A minibinder on the helical surface of a truncated hemoglobin

The surface we are looking at is a mostly helical patch on a group 1 truncated hemoglobin from Pseudomonadota. It mixes exposed tyrosines and aliphatic side chains with asparagines and glutamates, and a 94-residue minibinder lays its strands across it. The structures and the changes in binding are all computed, not measured at the bench.

Here is the target: MNRFHRGLALGLFALGAAALLPARAEPAAPAPTLYQQLGGAPAIAKVIDDFVGIVAADSRINFQFAKTDIPRLKQLLREQFGQALGGPERYSGRDMKSSHAGLGITNAQFNALAENLYEALNRNGVPYRVQNVILAKLAPLQPDVVER

And here is the starting binder: MRLLLLKGKSKKGKLKLFIFAKNEEEKERMVKLLKEVLEEFGESDIVKYVSDPYPLEDGGYFGAINIEVPEEELKEFIEELKEFIKKRGVELEV

The two are predicted to dock like this:
Amino acid sequence: MNRFHRGLALGLFALGAAALLPARAEPAAPAPTLYQQLGGAPAIAKVIDDFVGIVAADSRINFQFAKTDIPRLKQLLREQFGQALGGPERYSGRDMKSSHAGLGITNAQFNALAENLYEALNRNGVPYRVQNVILAKLAPLQPDVVER
Amino acid sequence: MRLLLLKGKSKKGKLKLFIFAKNEEEKERMVKLLKEVLEEFGESDIVKYVSDPYPLEDGGYFGAINIEVPEEELKEFIEELKEFIKKRGVELEV
Repeated sequence: MNRFHRGLALGLFALGAAALLPARAEPAAPAPTLYQQLGGAPAIAKVIDDFVGIVAADSRINFQFAKTDIPRLKQLLREQFGQALGGPERYSGRDMKSSHAGLGITNAQFNALAENLYEALNRNGVPYRVQNVILAKLAPLQPDVVER
Repeated sequence: MRLLLLKGKSKKGKLKLFIFAKNEEEKERMVKLLKEVLEEFGESDIVKYVSDPYPLEDGGYFGAINIEVPEEELKEFIEELKEFIKKRGVELEV
């Protein structure tokens, strides 16, 4: 018997399913920003350092960064993440669409980047709720970057 | 509706199933699928988080479910998950 099937241990894990039944007007107070939940600039910097290191070691994609100014890439990523998560940072680089123009990123390469970011978030103990929203805020870039 | 499975590198049993829904119809399918995965696997303590659908700027939605399985059971679980999803008319990307 496969133990991944339904068991007798109910309740606590089913609370998530109940949250998918939106019959009530529940949100009365604003949640902390993603920036606050992640831990601000120091936490972002650590995630970005790990992410860039993982990408640099990933032969599926690292050739796309062979001529990249790594300190500047990290700075721009910190700014992008901080701003996107509600922090005081401002993205100082070129438009993201222009920055990806002509790179020819495949679906597989974009998915490799998503997997590497997931690994960096995991290494830093980022809660799943926060990880999922970070990835959701970055997902709109996929249609502008990936060709079929 | 597009599904993608991400695997941890240092902890290979840490899985994240991404779901991309391009419109409201696919969002309803996404919500149904998330509920079904939770019902099938949620009582075995491997489902760690299920997101609400998150709206995207292009009018679509993004959702995720986080699963943690022992590494020795990972291959069997992925095959079971693929079969479960395939029976619901969707292919899983890796």

At the outset, the binder's first strand runs past the target's Asn111, Ala114, Glu115 and Tyr118, while other strands cover the stretch from Tyr128 to Pro140. The binder's helices meet the target's N-terminal segment. Each trial makes one or more swaps in the best design so far, which we call the reference.

We begin with L38V, in the binder's first helix, where Leu38 has no lasting contact with the target. The variant's predicted affinity matches that of the reference, so we keep leucine. Valine finds no partner either. The binder shifts, and its Glu40 gives up hydrogen bonds to the target's His5 and Arg6, which suggests that those bonds contribute little.

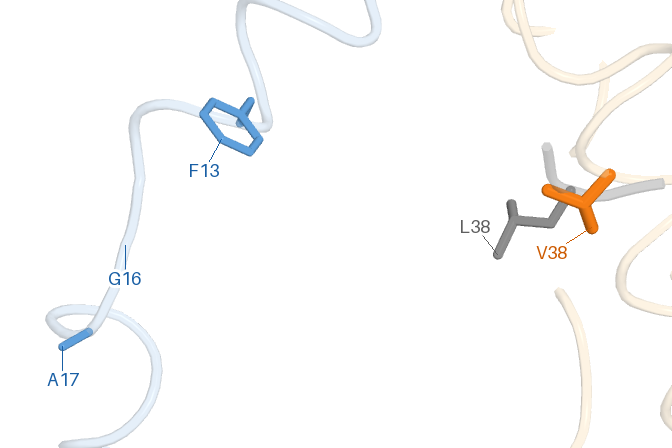
L38V is shown with the old side chain in gray, the new one in orange, and the target's Phe13, Gly16 and Ala17 in blue. Throughout, dashed lines are the polar contacts of just the one model drawn; only those that persist from model to model count as bonds in the text.

Next is a pair, E43D/Y54M. Glu43, in the first helix, rests against the target's Gly7, and Tyr54, on the fourth strand, lies on the target's Val133 and Ala136. Built into the reference, these swaps are predicted to tighten binding, and both go forward. Asp43 only grazes the target's Arg6 and Leu8, while Met54 stays on Val133. A flexible methionine may fit there more easily than a ring, but we cannot credit either swap alone.

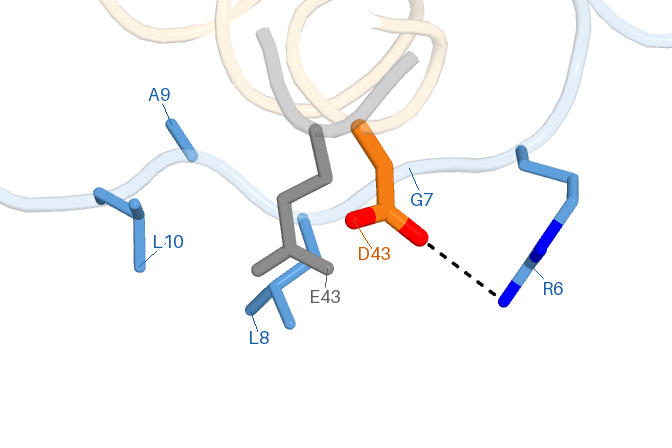
E43D is shown beside the target's residues Arg6 through Leu10.

Now take L6F/F18W. Leu6, on the first strand, sits against the target's Ala114, Glu115 and Tyr118, while Phe18, on the second, has no steady partner in this reference. Predicted affinity is severely compromised, and the pair is dropped. Phe6 lacks the contact with Ala114, which Trp18 now touches along with the target's Leu135, and the binder moves on the surface. Enlarging side chains on both strands probably crowds this area, though the trial does not separate their effects.

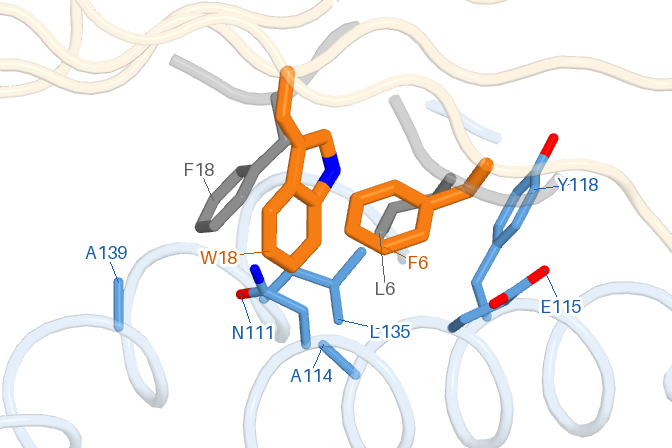
L6F/F18W is shown with target residues including Ala114, Glu115, Tyr118 and Leu135.

On the fifth strand, N66D replaces an asparagine that leans on the target's Tyr128. Computed affinity rises, and this variant becomes the reference. Asp66 keeps the tyrosine contact and makes a hydrogen bond to the target's Asn132. Aspartate has nearly the shape of asparagine, and its carboxylate is a stronger acceptor, so it may engage that amide better from the same distance.

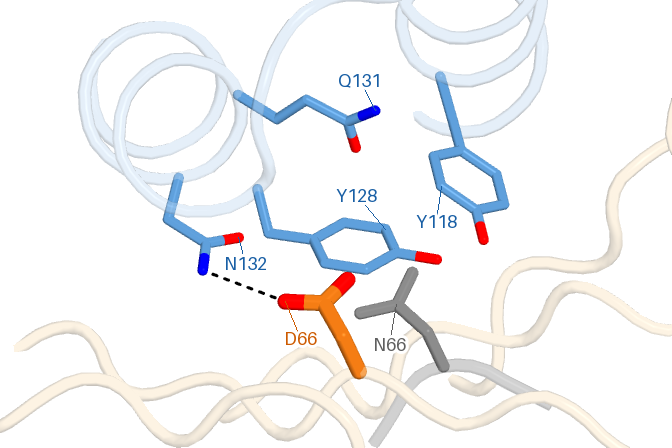
N66D is shown with the target's Tyr118, Tyr128, Gln131 and Asn132.

L6W takes us back to the leucine lying against the target's Ala114, Glu115 and Tyr118. In the model, this swap loosens binding sharply, so leucine stays. Tryptophan touches the same residues and reaches the target's Leu135 too, but the binder's Ser10 loses its hydrogen bonds to the target's Glu119, and the binder's Leu15 loses a backbone bond to Tyr118. The bulky ring seems to fit only at its neighbors' expense.

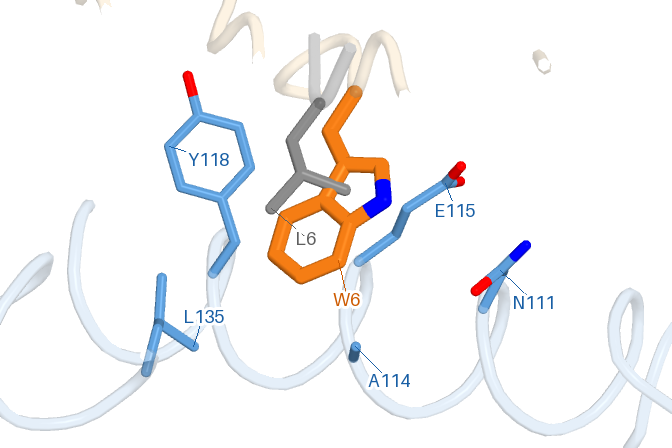
L6W is shown with the target's Asn111, Ala114, Glu115, Tyr118 and Leu135.

In the loop after the first strand, G8N replaces a glycine that just brushes the target's Tyr118, Glu119 and Asn122. Expected affinity is essentially unaltered, and the reference stands. Asn8 settles against Tyr118 and Asn122, while the binder's Phe20 comes away from the target's Ala139. There appears to be room for a side chain here, with no net reward for this one.

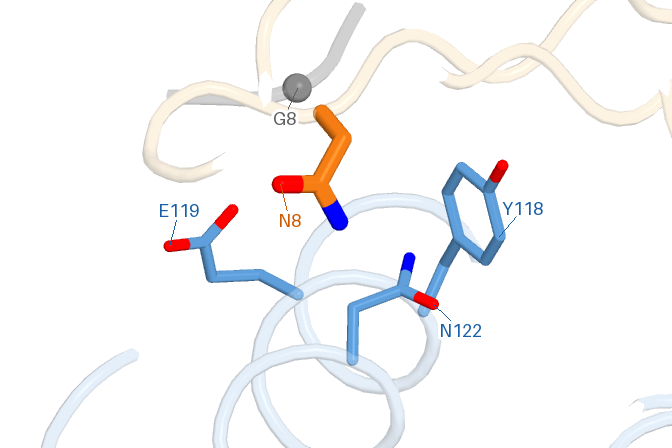
G8N is shown with the target's Tyr118, Glu119 and Asn122.

Now we see L6F by itself, again at the leucine facing the target's Ala114, Glu115 and Tyr118. Predicted affinity falls below that of the reference, and the swap is set aside. The ring keeps those partners, but as with tryptophan, the backbone bond from the binder's Leu15 to Tyr118 disappears. Every aromatic variant at this position has fared worse, which suggests that the space suits leucine better than a rigid ring.

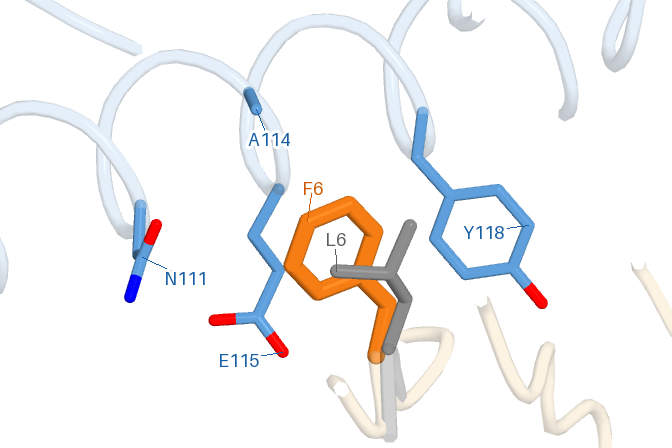
L6F is shown with the target's Asn111, Ala114, Glu115 and Tyr118, the old binder overlaid on the new pose.

E57D shortens a loop glutamate that forms a salt bridge with the target's Lys137. Placed in the reference, it is predicted to preserve binding, and we stay with glutamate. Asp57 hardly reaches the lysine, so the bridge is probably worth little, as is often true of ion pairs that compete with water.

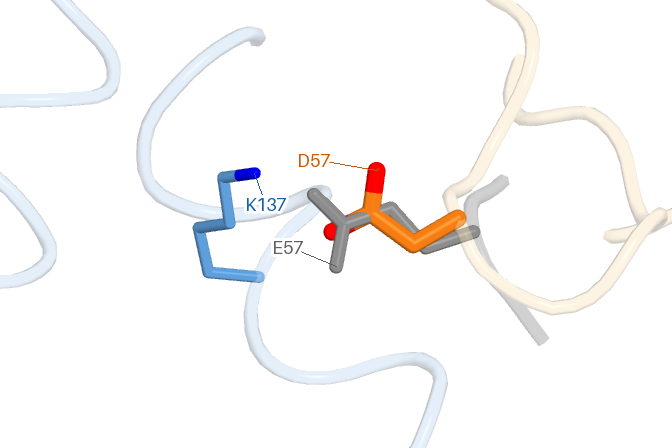
E57D is shown with the target's Lys137.

K11L changes a loop lysine that lies along the target's Asn122. Modelled affinity is compromised, so lysine remains. Leu11 makes no stable contact, and farther off, the binder's Arg2 and Phe20 both let go of the target's Gln142. A long side chain with a charged tip may suit this polar spot better than a branched, oily one.

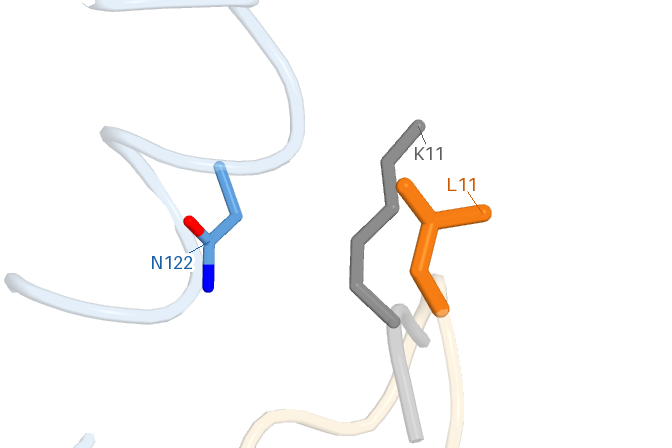
K11L is shown with the target's Asn122.

In the same loop we have K9R. Lys9 touches the target's Glu115, makes a backbone hydrogen bond with Glu119, and sits close to the positive charge of the target's Arg60. This variant comes out level with the reference in predicted affinity and is not kept. Arg9 hydrogen bonds to the target's Asn116 and rests on Glu119, but it still puts a positive charge near Arg60. It looks like an even exchange of contacts.

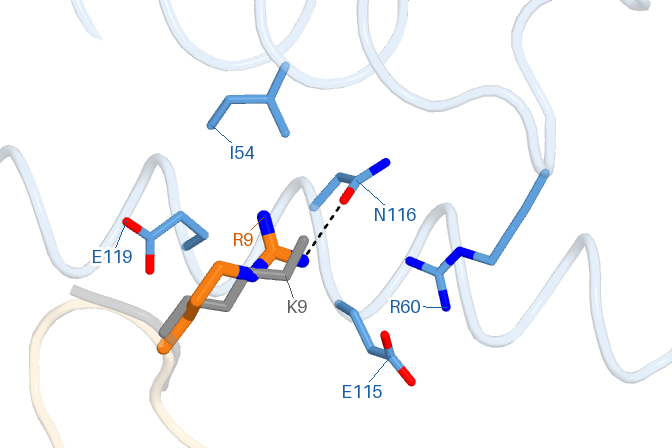
K9R is shown with the target's Ile54, Arg60, Glu115, Asn116 and Glu119.

D66Q replaces the aspartate that touches the target's Tyr128 and bonds to its Asn132. The swap is predicted to weaken binding, and aspartate stays. Gln66 still meets Tyr128, but its hydrogen bond goes to the target's Tyr118 instead, and the binder shifts. Both neutral amides have now trailed aspartate, so the charge may matter, and glutamine's extra length may also carry it past Asn132.

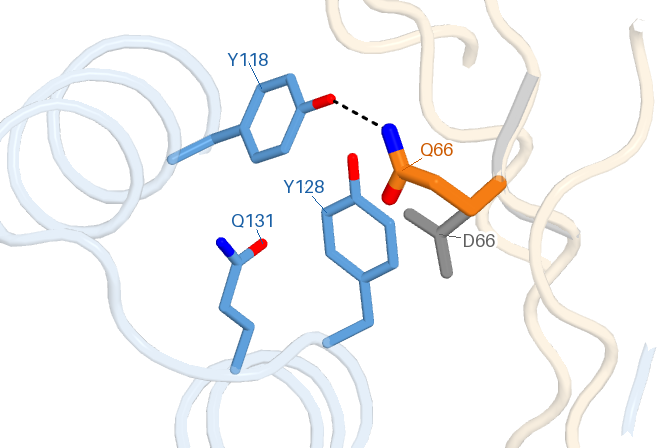
D66Q is shown with the target's Tyr118, Tyr128 and Gln131, the old binder overlaid on the new pose.

On the second strand, F18M replaces a phenylalanine that in the current reference touches the target's Phe110. Predicted affinity is improved, and we have a new reference. Met18 lies against the target's Leu135, while the binder's Arg2 and Phe20 take up contact with Phe110. A slimmer, flexible side chain plausibly lets its neighbors settle. That fits the poor showing of the Trp18 variant, although it carried a second swap.

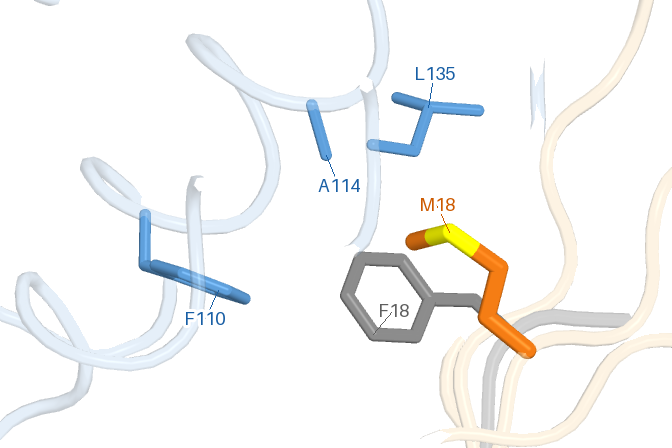
F18M is shown with the target's Phe110, Ala114 and Leu135.

M54I puts a branched side chain where methionine rests on the target's Asn132 and Val133. Computed affinity is about equal to that of the reference, so methionine is retained. Isoleucine covers the same residues, suggesting that either medium-sized hydrophobic group will serve. The binder's helices also gain contacts with the target's Arg3 and His5, to no evident advantage.

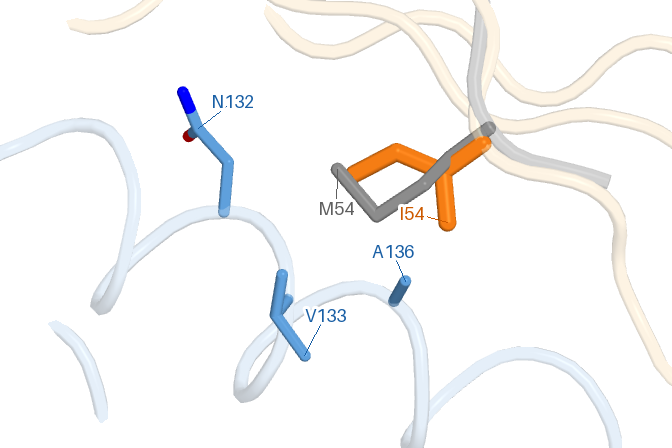
M54I is shown with the target's Asn132, Val133 and Ala136, the old binder overlaid on the new pose.

Farther along the fourth strand, L56V trims a leucine that touches the target's Ala139. This swap leaves predicted binding much as it was, and the reference holds. Valine still reaches Ala139, so the extra length seems dispensable. Meanwhile the binder's Arg2 trades the target's Phe110 and Asn111 for Gln142 and a salt bridge with Asp144.

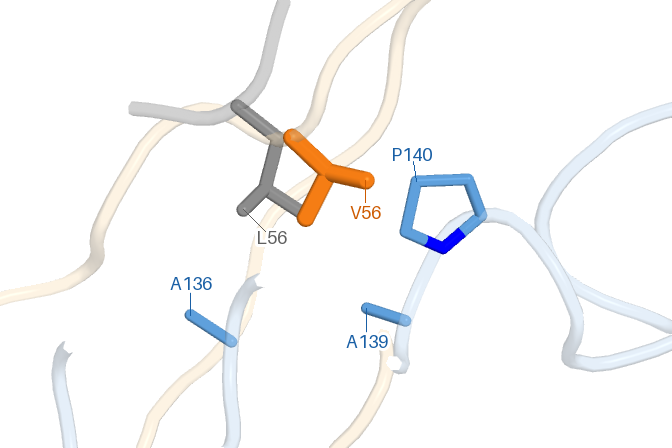
L56V is shown with the target's Ala136, Ala139 and Pro140.

Back on the first strand, L4I alters a leucine lying against the target's Asn111. Modelled affinity is about unchanged, and we keep leucine. Ile4 adds a contact with the target's Phe110, but the binder's Arg2 loses its own, and its Asp66 loses the bond to the target's Asn132. The gains and losses may simply cancel.

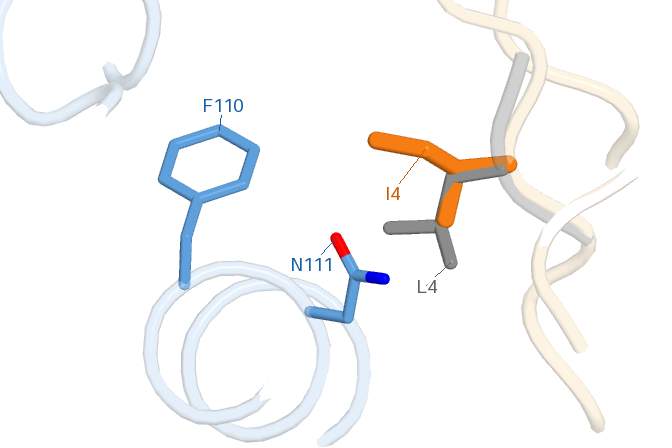
L4I is shown with the target's Phe110 and Asn111, the old binder overlaid on the new pose.

On the same strand, K7Y replaces a lysine that only skims the target's Tyr118. Predicted affinity drops relative to the reference, so lysine stays. Tyrosine makes equally faint contact, the binder shifts, and its Arg2 and Phe20 come off the target's Phe110. Those losses may matter, but the contacts at position 7 do not explain them.

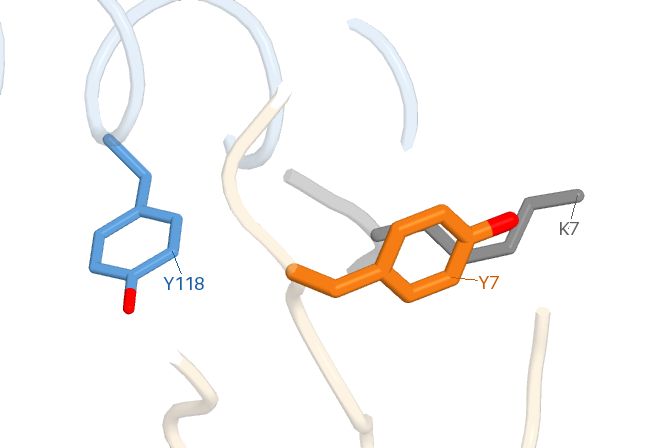
K7Y is shown with the target's Tyr118.

The best design overall therefore carries F18M/E43D/Y54M/N66D. It is predicted to bind far better than the start, and its interface is modelled with confidence.

Here is its sequence: MRLLLLKGKSKKGKLKLMIFAKNEEEKERMVKLLKEVLEEFGDSDIVKYVSDPMPLEDGGYFGAIDIEVPEEELKEFIEELKEFIKKRGVELEV

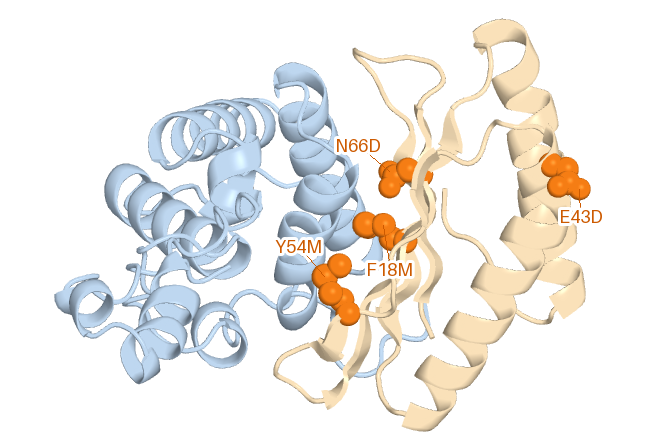
The whole final complex is shown with the target in pale blue, the binder in pale orange, and the side chains that differ from the start as orange spheres.

So what does this target want from a binder? The predictions favor medium-sized, nonaromatic hydrophobic side chains at the heart of the sheet: leucine at binder position 6, against the target's Ala114, Glu115 and Tyr118, and methionine at 18, against its Leu135. At 54, methionine and isoleucine do about equally well over the target's Val133. The binder's Lys16, Phe20, Tyr49 and Phe62 also contribute to the modelled interface, though no trial varies them.

Around that center, the predictions favor a short, acidic aspartate at 66 facing the target's Asn132, and lysines at 7 and 11. The best design also keeps hydrogen bonds from its Ser10 to the target's Glu119, and from its Arg2 to the target's Asn107 and Asn111. Binder positions 4, 8, 9, 38, 56 and 57 tolerate the swaps tried without gaining from them. The predictions argue against aromatic rings at 6, tyrosine at 7, leucine at 11 and glutamine at 66, and more broadly against judging a side chain by its own contacts without checking what its neighbors lose.